Biochemist: The target is an oxidoreductase from a Gammaproteobacteria bacterium, and these are the two sequences.
Target: MRLITTVNGYPERQEIDSIWSGYDEPLRLDDEAPRSKAASSLQIEADALPDAFQPHLETTRLILLHLPVFTDGRPYSLAAMLRQHYRYGGEIRIFGDVRAAQLDHLHRCGINSFVLKEDQDAASALDQIGYFSKWYQPNISA
Starting binder: PEEEREELEEEVEEFMEQFEEFKEKWRRAFKRLPLGGPSSERTWRILRDGHDIWLEFIASLLRQLQ

Predicted structure:
């Protein structure tokens, strides 16, 4: 699996073995998931509602957003809510039907980590995000 | 090419309807929270900001299929 991240202020590419690479296996929010268990990583589905995930935001360092099909708009609004309303400061990582062509738009919603669908061109995805990073020049700041 | 564009347009219309349901579910969920949630105006604005970016992506796809 190919991971593209901007968490360090510039695009990076990695080969990974799991969608939660760099973190512990996530708590998955479904109707039957135990909600009393503390979690350092959290997986959210596209239809997630705040009463299910809000209690976990202070303790999680990773949120995994599932994009079930590339045309689903709900993860875009979920990311916006996490960043703008909840002021979530952790890594937001999207996975599933994630296409290179949508990375810039997802990044604008506050997503900073992208597990590409296997048939996607990682070099094209890096170029898209790298274009944005070229104007930002992150190696000037600490 | 014309079939791909029509399929995308139909799928987008379905997701537009799904998004309206999603907004209403969020509004009701905020009413259930202790101390309530943000105002309806702020809630709609933030959800719409994400949705507007999604619409920009969809528009770019439709242009590629012309």
């Amino acid at each position: 699996m190919r991971l593209i991240t901007t968490v360090n202020g510039y695009p990076e590419r990695q080969e990974i073995d799991s969608i939660w690479s760099g973190y512990d296996e996530p708590l998955r929010l479904d109707d039957e998931a135990p909600r009393s268990k503390a979690a350092s990583s959290l997986q959210i589905e596209a239809d997630a509602l705040p009463d299910a995930f809000q209690p976990h935001l202070e303790t999680t360092r990773l949120i995994l957003l599932h994009l079930p099909v590339f045309t689903d708009g709900r993860p875009y609004s979920l990311a916006a809510m996490l960043r703008q309303h909840y002021r979530y400061g952790g890594e937001i990582r999207i996975f599933g039907d994630v296409r290179a062509a949508q990375l810039d738009h997802l990044h604008r919603c506050g997503i900073n980590s992208f597990v590409l669908k296997e048939d996607q061109d990682a070099a094209s995805a890096l170029d898209q995000i790298g274009y944005f990073s070229k104007w930002y020049q992150p190696n000037i700041s600490a | 090419p014309e079939e791909e564009r029509e399929e995308l347009e139909e799928e987008v219309e379905e997701f537009m309807e799904q998004f309206e349901e999603f907004k209403e579910k969020w509004r009701r969920a905020f009413k259930r929270l202790p101390l309530g949630g943000p105002s309806s105006e702020r809630t709609w604005r933030i959800l719409r900001d994400g949705h507007d970016i999604w619409l920009e992506f969809i528009a770019s796809l439709l242009r590629q299929l012309q």

Structural biologist: Every effect discussed here is computed, not measured: it rests on how a structure prediction model scores the interface, and the structures are predictions too.

Biochemist: The first candidate carries F22L + L47K + E56D, with F22 in the binder's helix 1 and the other two in helix 2. How does it fare?

Structural biologist: It is predicted to be strongly harmful, so the working design stays as it is. There, F22 lies against the target's D47, R74 and L78, L47 touches M81 and makes a backbone H-bond to S77, and E56 forms a salt bridge with R108. The model gives no dependable placement for the variant, so its new contacts can't be read, and the blame can't be divided among the three substitutions.

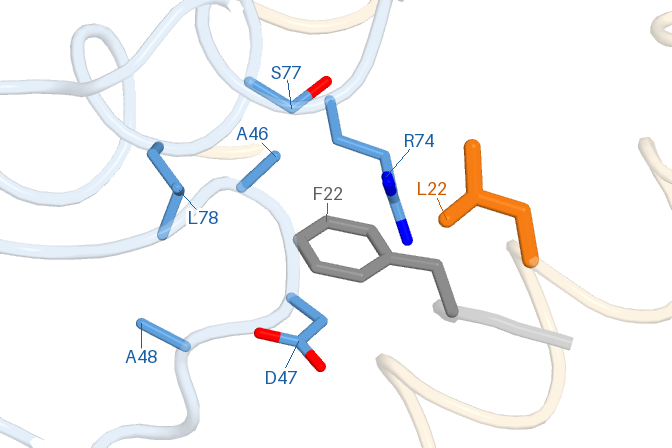
F22L in orange over the old side chain in gray, laid onto the earlier design's pose, with target residues A46, D47, A48, R74, S77 and L78 in blue. Here and below, any dashes link polar atoms that lie close in one sampled model; the text goes by what most predictions agree on, which may be fewer bonds.

Biochemist: What about E56L alone, in helix 2?

Structural biologist: It is predicted to be harmless, with no real change in score, and it is not carried forward. E56 pairs with the target's R108; L56 has no charge to offer and only grazes H105 and R108. The binder's R42 also loses its H-bond to H85. Perhaps the salt bridge adds little to the predicted affinity here.

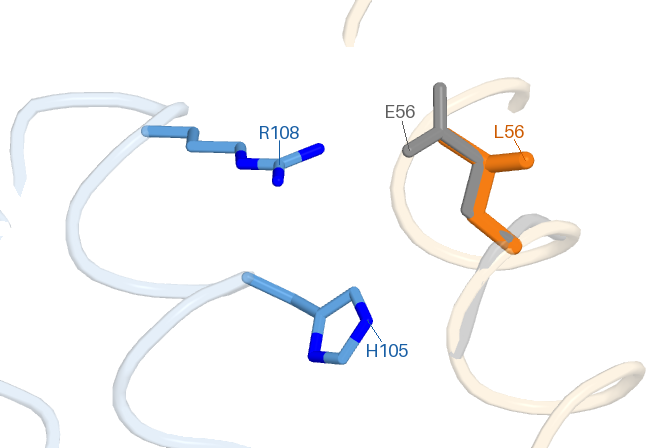
E56L beside target residues H105 and R108.

Biochemist: Next, K25L + R42H + F57L: one position in helix 1, two in helix 2.

Structural biologist: This candidate is inferior by the score, and the working design is kept. L25 still rests on the target's L49, and H42 keeps the H-bond to H85 but not the one to the backbone of Q84. F57 touches F70, A101, Q102 and H105, whereas L57 reaches only Q102 and H105. Contacts from I53 to Y76 and from L61 to F70 go as well. The loss of the aromatic ring at 57 may contribute, but the three changes are not separated.

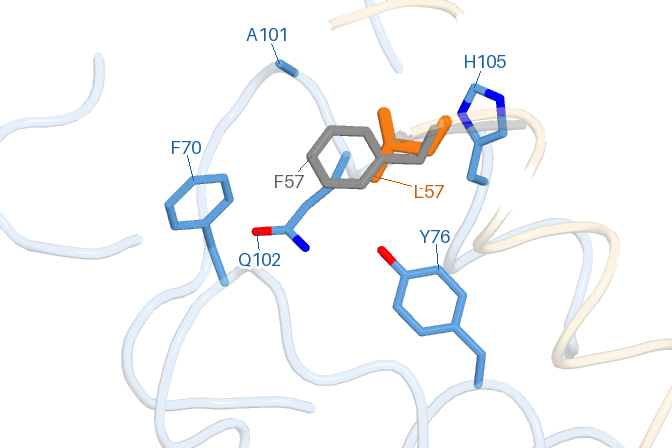
F57L with target residues F70, Y76, A101, Q102 and H105.

Biochemist: E11D shortens an acid in helix 1. Does that matter?

Structural biologist: Predicted affinity stays about level, and the working design does not change. E11 has an H-bond to the target's T71 and lies against it; D11 only just reaches that residue. The shorter side chain probably explains the weaker contact, which seems to count for little.

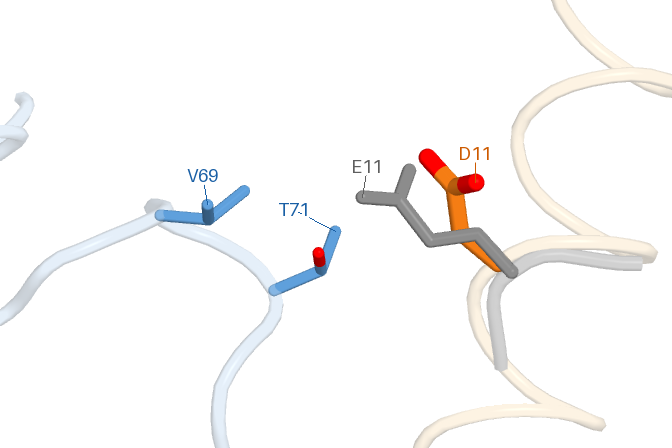
E11D near target residues V69 and T71.

Biochemist: Then W54F, in helix 2.

Structural biologist: It is computed to be neutral, so W54 remains. The tryptophan touches T71, G73 and Y76 on the target and H-bonds to the backbone of T71. F54 cannot make that bond, but it keeps those neighbors and adds D72, while the binder's L8 now meets F70. An aromatic ring may be most of what this position needs.

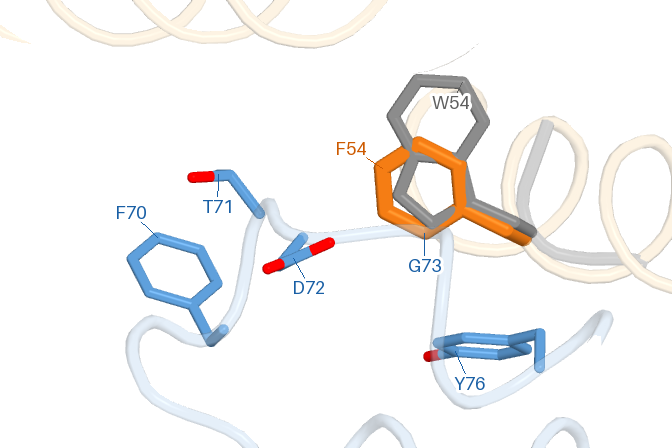
W54F among target residues F70, T71, D72, G73 and Y76.

Biochemist: And Q18D + L47Q + F57T, the first in helix 1 and the others in helix 2?

Structural biologist: The combination is computed to be highly unfavorable and is dropped. Q18 H-bonds to the target's R74, but D18 holds no lasting contact, despite a charge opposite to the arginine's. Q47 keeps the backbone H-bond to S77 but loses M81. T57 gains an H-bond to Y76 yet gives up F70 and A101. Swapping greasy side chains for polar ones at 47 and 57 is a plausible cause, though no single change can be blamed.

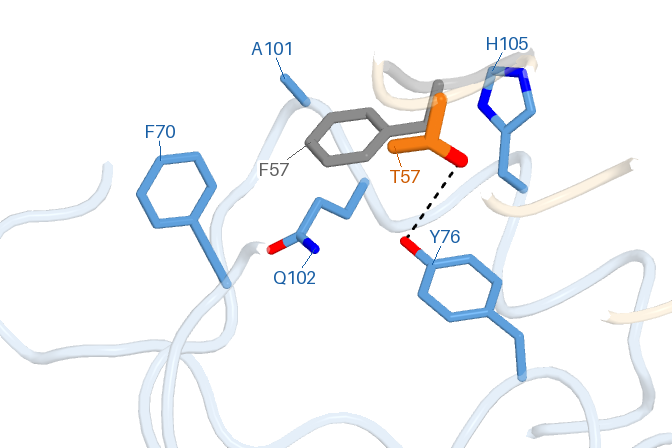
F57T with target residues F70, Y76, A101, Q102 and H105.

Biochemist: G50R puts a long, charged side chain on helix 2. What happens?

Structural biologist: Predicted affinity decreases sharply, and G50 stays. The glycine sits close to the target's Y76, S77, A80 and C109 with only slight contact. R50 presses against A80 and C109, while H51 loses its backbone H-bond to S77 and R42 its H-bond to H85. With this substitution tested alone, the likely reason is that there is little room for a bulky, charged side chain.

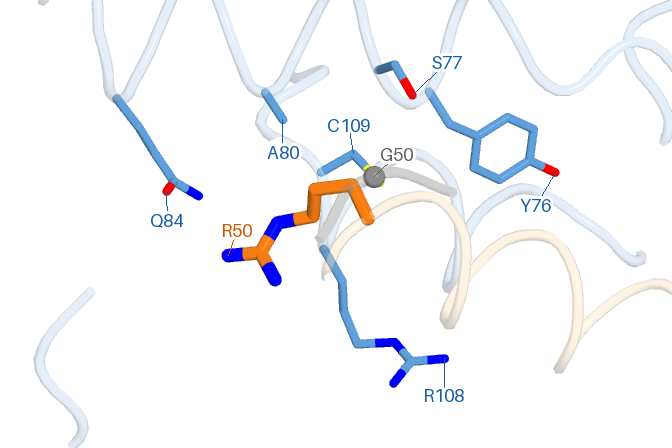
G50R near target residues Y76, S77, A80, Q84, R108 and C109.

Biochemist: Back to position 54, now with W54Y.

Structural biologist: By the score it is neither superior nor inferior, and W54 is retained. Y54 keeps the H-bond to the backbone of the target's T71, still touches T71, G73 and Y76, and adds D72. Since F54 scores level without that H-bond, the ring again looks more important than the polar group.

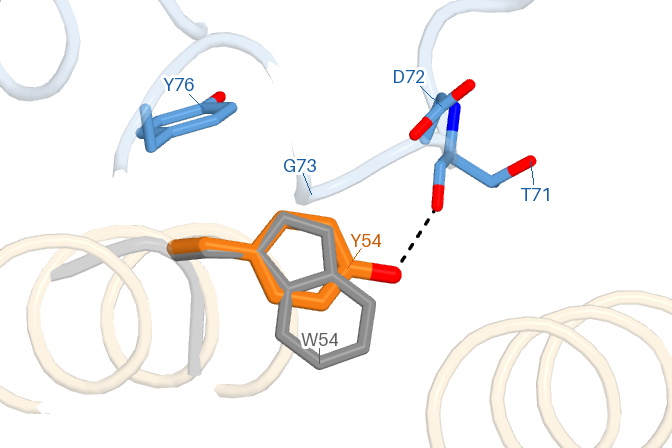
W54Y with target residues T71, D72, G73 and Y76.

Biochemist: L8N sits near the start of helix 1. Is it tolerated?

Structural biologist: No, it is predicted to be very harmful, and L8 stays. That is surprising from the contacts alone, because L8 only grazes the target's T71 and N8 makes no lasting contact at all. Elsewhere F30 loses P50 and R42 loses its H-bond to H85. Those shifts hardly account for so large a drop; a polar side chain may suit this spot poorly, but the cause remains open.

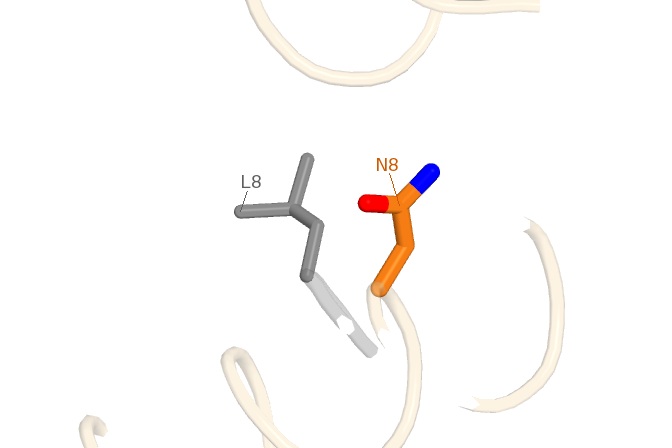
L8N, with the old binder laid onto the new pose and no target residue close enough to be drawn.

Biochemist: How about R42K + L47N + I53V, all in helix 2?

Structural biologist: It is far inferior by the score, so none of the three is adopted. K42 loses the H-bonds that R42 makes to H85 and to the backbone of Q84. N47 keeps both its backbone H-bond to S77 and its contact with M81. V53 still touches Y76, H105 and C109 but no longer R108, as might be expected of a smaller side chain. Which change does the damage is unknown.

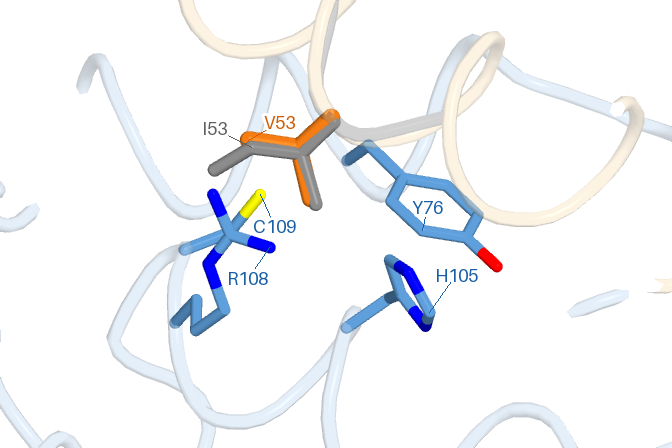
I53V with target residues Y76, H105, R108 and C109.

Biochemist: F30E + P38R + L47R brings charge into helix 1, the loop and helix 2 together.

Structural biologist: Computed to be strongly unfavorable, it leaves the working design in place. F30 lies on the target's P50, M81 and H85, while E30 keeps only P50. R38 loses P38's contact with H85, and R47 retains what L47 had. Farther along helix 1, Q18 lets go of R74. A charged group in place of F30's greasy ring is a reasonable suspect, but the set was tested only as a whole.

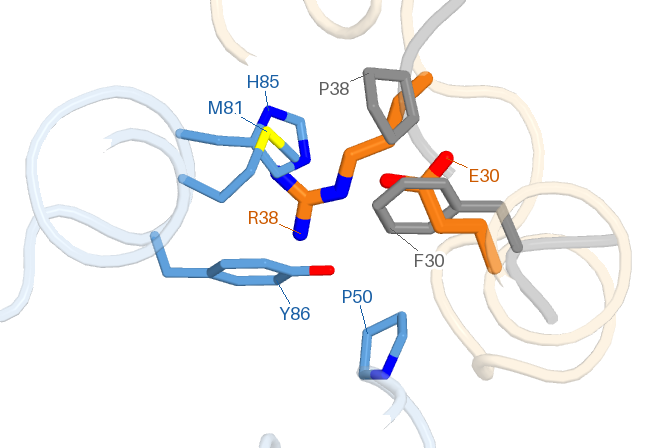
F30E and P38R near target residues P50, M81, H85 and Y86.

Biochemist: Then E11K + L33M + R42F, in helix 1, the loop and helix 2.

Structural biologist: This one is predicted to be harmless, scoring about level, and is not carried forward. K11 still touches T71 but without the H-bond. M33 keeps D51 and adds P50 and Q54, perhaps because its side chain is long and flexible. F42 loses both of R42's H-bonds and merely brushes H85. Gains and losses may offset one another.

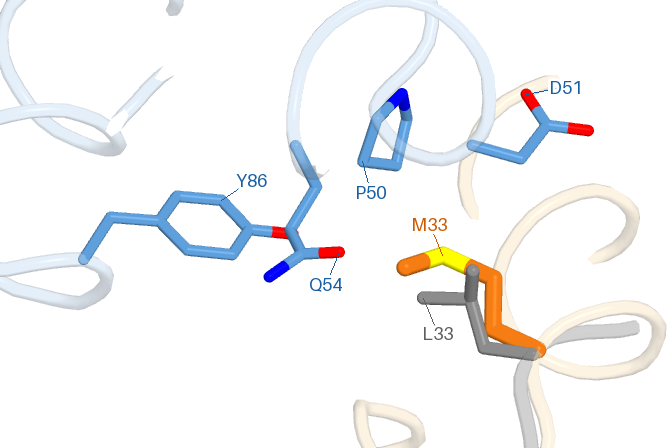
L33M with target residues P50, D51, Q54 and Y86.

Biochemist: W26M + W54I + F57S replaces three aromatic residues, one in helix 1 and two in helix 2.

Structural biologist: Predicted affinity falls steeply, and all three aromatics stay. W26 touches L49, P50, F53, L78 and M81 and H-bonds to the backbone of A48; M26 keeps only P50. I54 holds T71, G73 and Y76 but not the H-bond. S57 H-bonds to Q102 and touches H105, losing F70 and A101. The shared loss of aromatic surface may be to blame, but the contribution of each change is hidden.

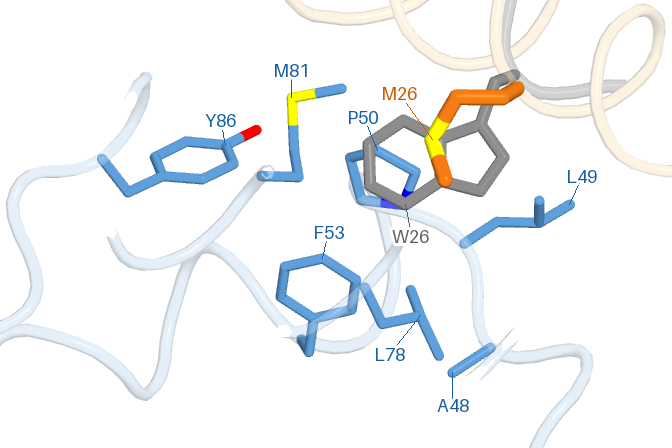
W26M with target residues A48, L49, P50, F53, L78, M81 and Y86.

Biochemist: H51Q, in helix 2?

Structural biologist: It makes no appreciable difference to the score, and H51 is kept. The H-bond to the target's S77 comes from the binder's backbone, so it survives the change of side chain, which probably explains the tolerance. F19 also picks up G73 and R74.

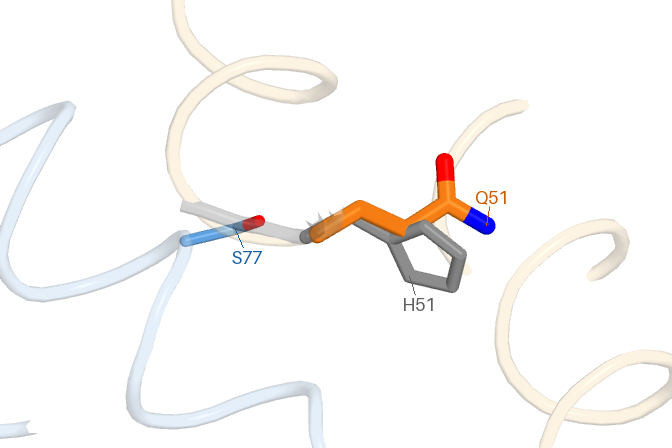
H51Q beside target residue S77.

Biochemist: F57H now changes position 57 by itself.

Structural biologist: The score barely moves, so F57 remains. H57 keeps A101, Q102 and H105 and loses F70, which L8 now touches instead. Q18 also loses R74, and F22 loses D47. Histidine is still aromatic, which may be why it is tolerated.

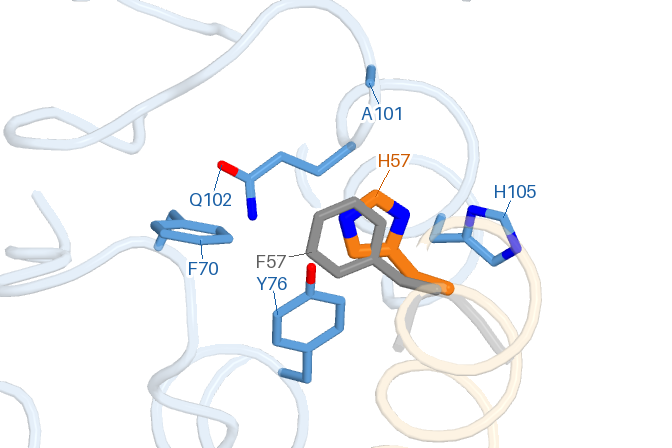
F57H with target residues F70, Y76, A101, Q102 and H105.

Biochemist: What of E11D + R32I + R42S, two in helix 1 and one in helix 2?

Structural biologist: It is predicted to be harmful, and the working design stands. D11 only skims T71, and S42 loses R42's H-bonds. R32 forms a salt bridge with the target's D51, which uncharged I32 cannot do. E11D alone is harmless, so the trouble probably lies with the other two changes or with the combination.

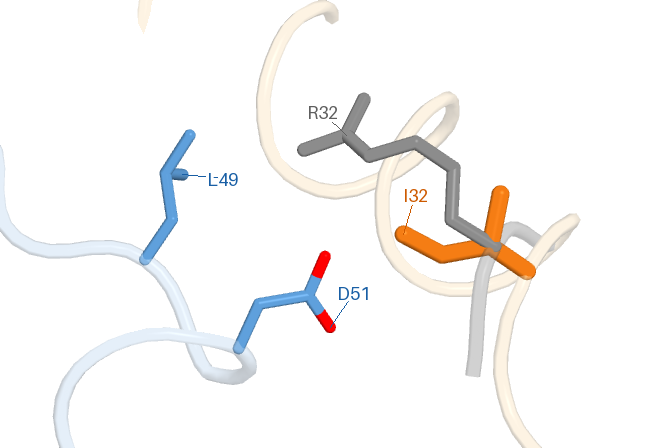
R32I near target residues L49 and D51.

Biochemist: W54V tries a small, branched side chain at 54.

Structural biologist: It is inferior by the score, and W54 stays. V54 keeps G73 and Y76 but loses both the H-bond and the contact with T71. F15 also lets go of V69 and T71. Phenylalanine and tyrosine hold level here, so valine's lack of a ring is the likely weakness.

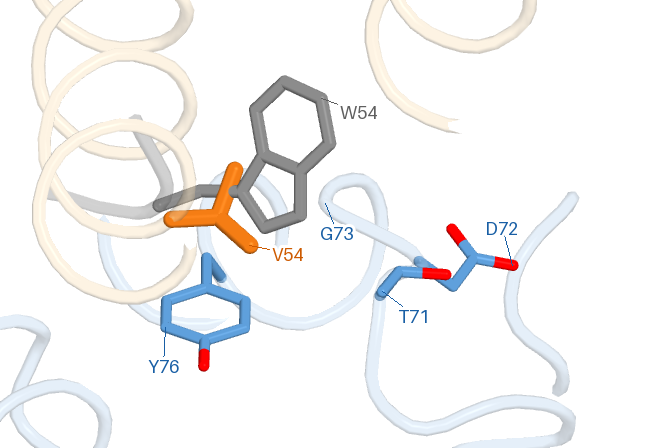
W54V with target residues T71, D72, G73 and Y76.

Biochemist: Now F15Q + W54F + S60E, the first in helix 1 and the others in helix 2.

Structural biologist: This candidate is superior by the score, and all three substitutions enter the working design. Q15 keeps T71 and D72 but leaves V69. F54 touches T71, D72, G73 and Y76, while neither S60 nor E60 has a lasting target contact. L8 gains F70, F19 gains R74 and H51 gains G73. W54F alone is neutral, so the gain seems to need F15Q, S60E or the combination. A polar side chain may suit position 15, beside polar T71 and D72.

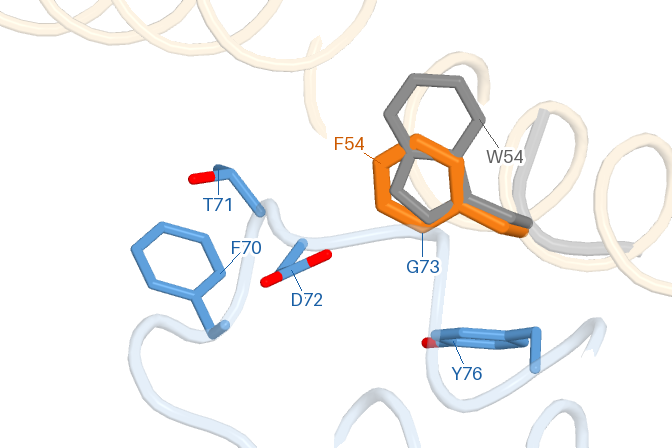
W54F with target residues F70, T71, D72, G73 and Y76.

Biochemist: On that new working design, W26T swaps a large aromatic in helix 1 for a small polar residue.

Structural biologist: It is computed to be favorable, and T26 is carried forward. W26 touches L49, P50, F53, L78, M81 and Y86 and H-bonds to the backbone of A48; T26 keeps only P50. F22 now reaches L49 and F30 reaches Y86, which may cover part of the loss. Even so, the contacts don't really explain the improvement.

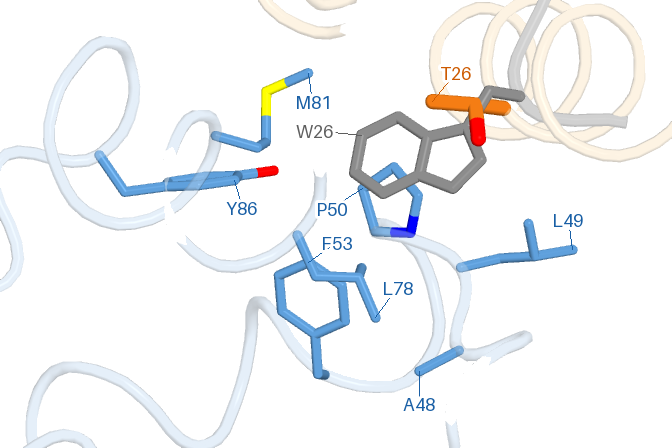
W26T with target residues A48, L49, P50, F53, L78, M81 and Y86.

Biochemist: So which design ends up best?

Structural biologist: The one carrying F15Q, W26T, W54F and S60E, which is predicted to be better than the start.
Best design: PEEEREELEEEVEEQMEQFEEFKEKTRRAFKRLPLGGPSSERTWRILRDGHDIFLEFIAELLRQLQ

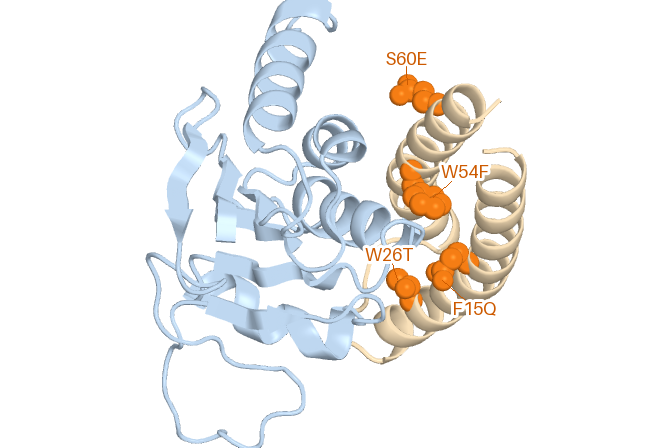
The whole final complex, with the target in pale blue, the binder in pale orange and the side chains that differ from the start as orange spheres.

Biochemist: What does this target want from a binder?

Structural biologist: The predictions favor an aromatic side chain at 54, against T71, G73 and Y76: phenylalanine and tyrosine match tryptophan, and valine does worse. Position 57, near Q102 and H105, seems similar. Histidine is tolerated there, while leucine, threonine and serine appear only in losing combinations.

Keep glycine at 50 and leucine at 8, since G50R and L8N are each very harmful alone. Be wary of polar or charged residues at 47, and of a charge at 30, which faces P50, M81 and H85; those warnings come only from combinations. The same doubt applies to breaking the pairing of R32 with D51.

Other positions are more forgiving. E11 and E56 can lose their polar contacts with T71 and R108 at little predicted cost, and H51 can become glutamine because its backbone makes the H-bond. Threonine is favored at 26 despite touching less, so more contact is not always better. Glutamine at 15 and glutamate at 60 belong to a winning combination, but their separate worth is untested.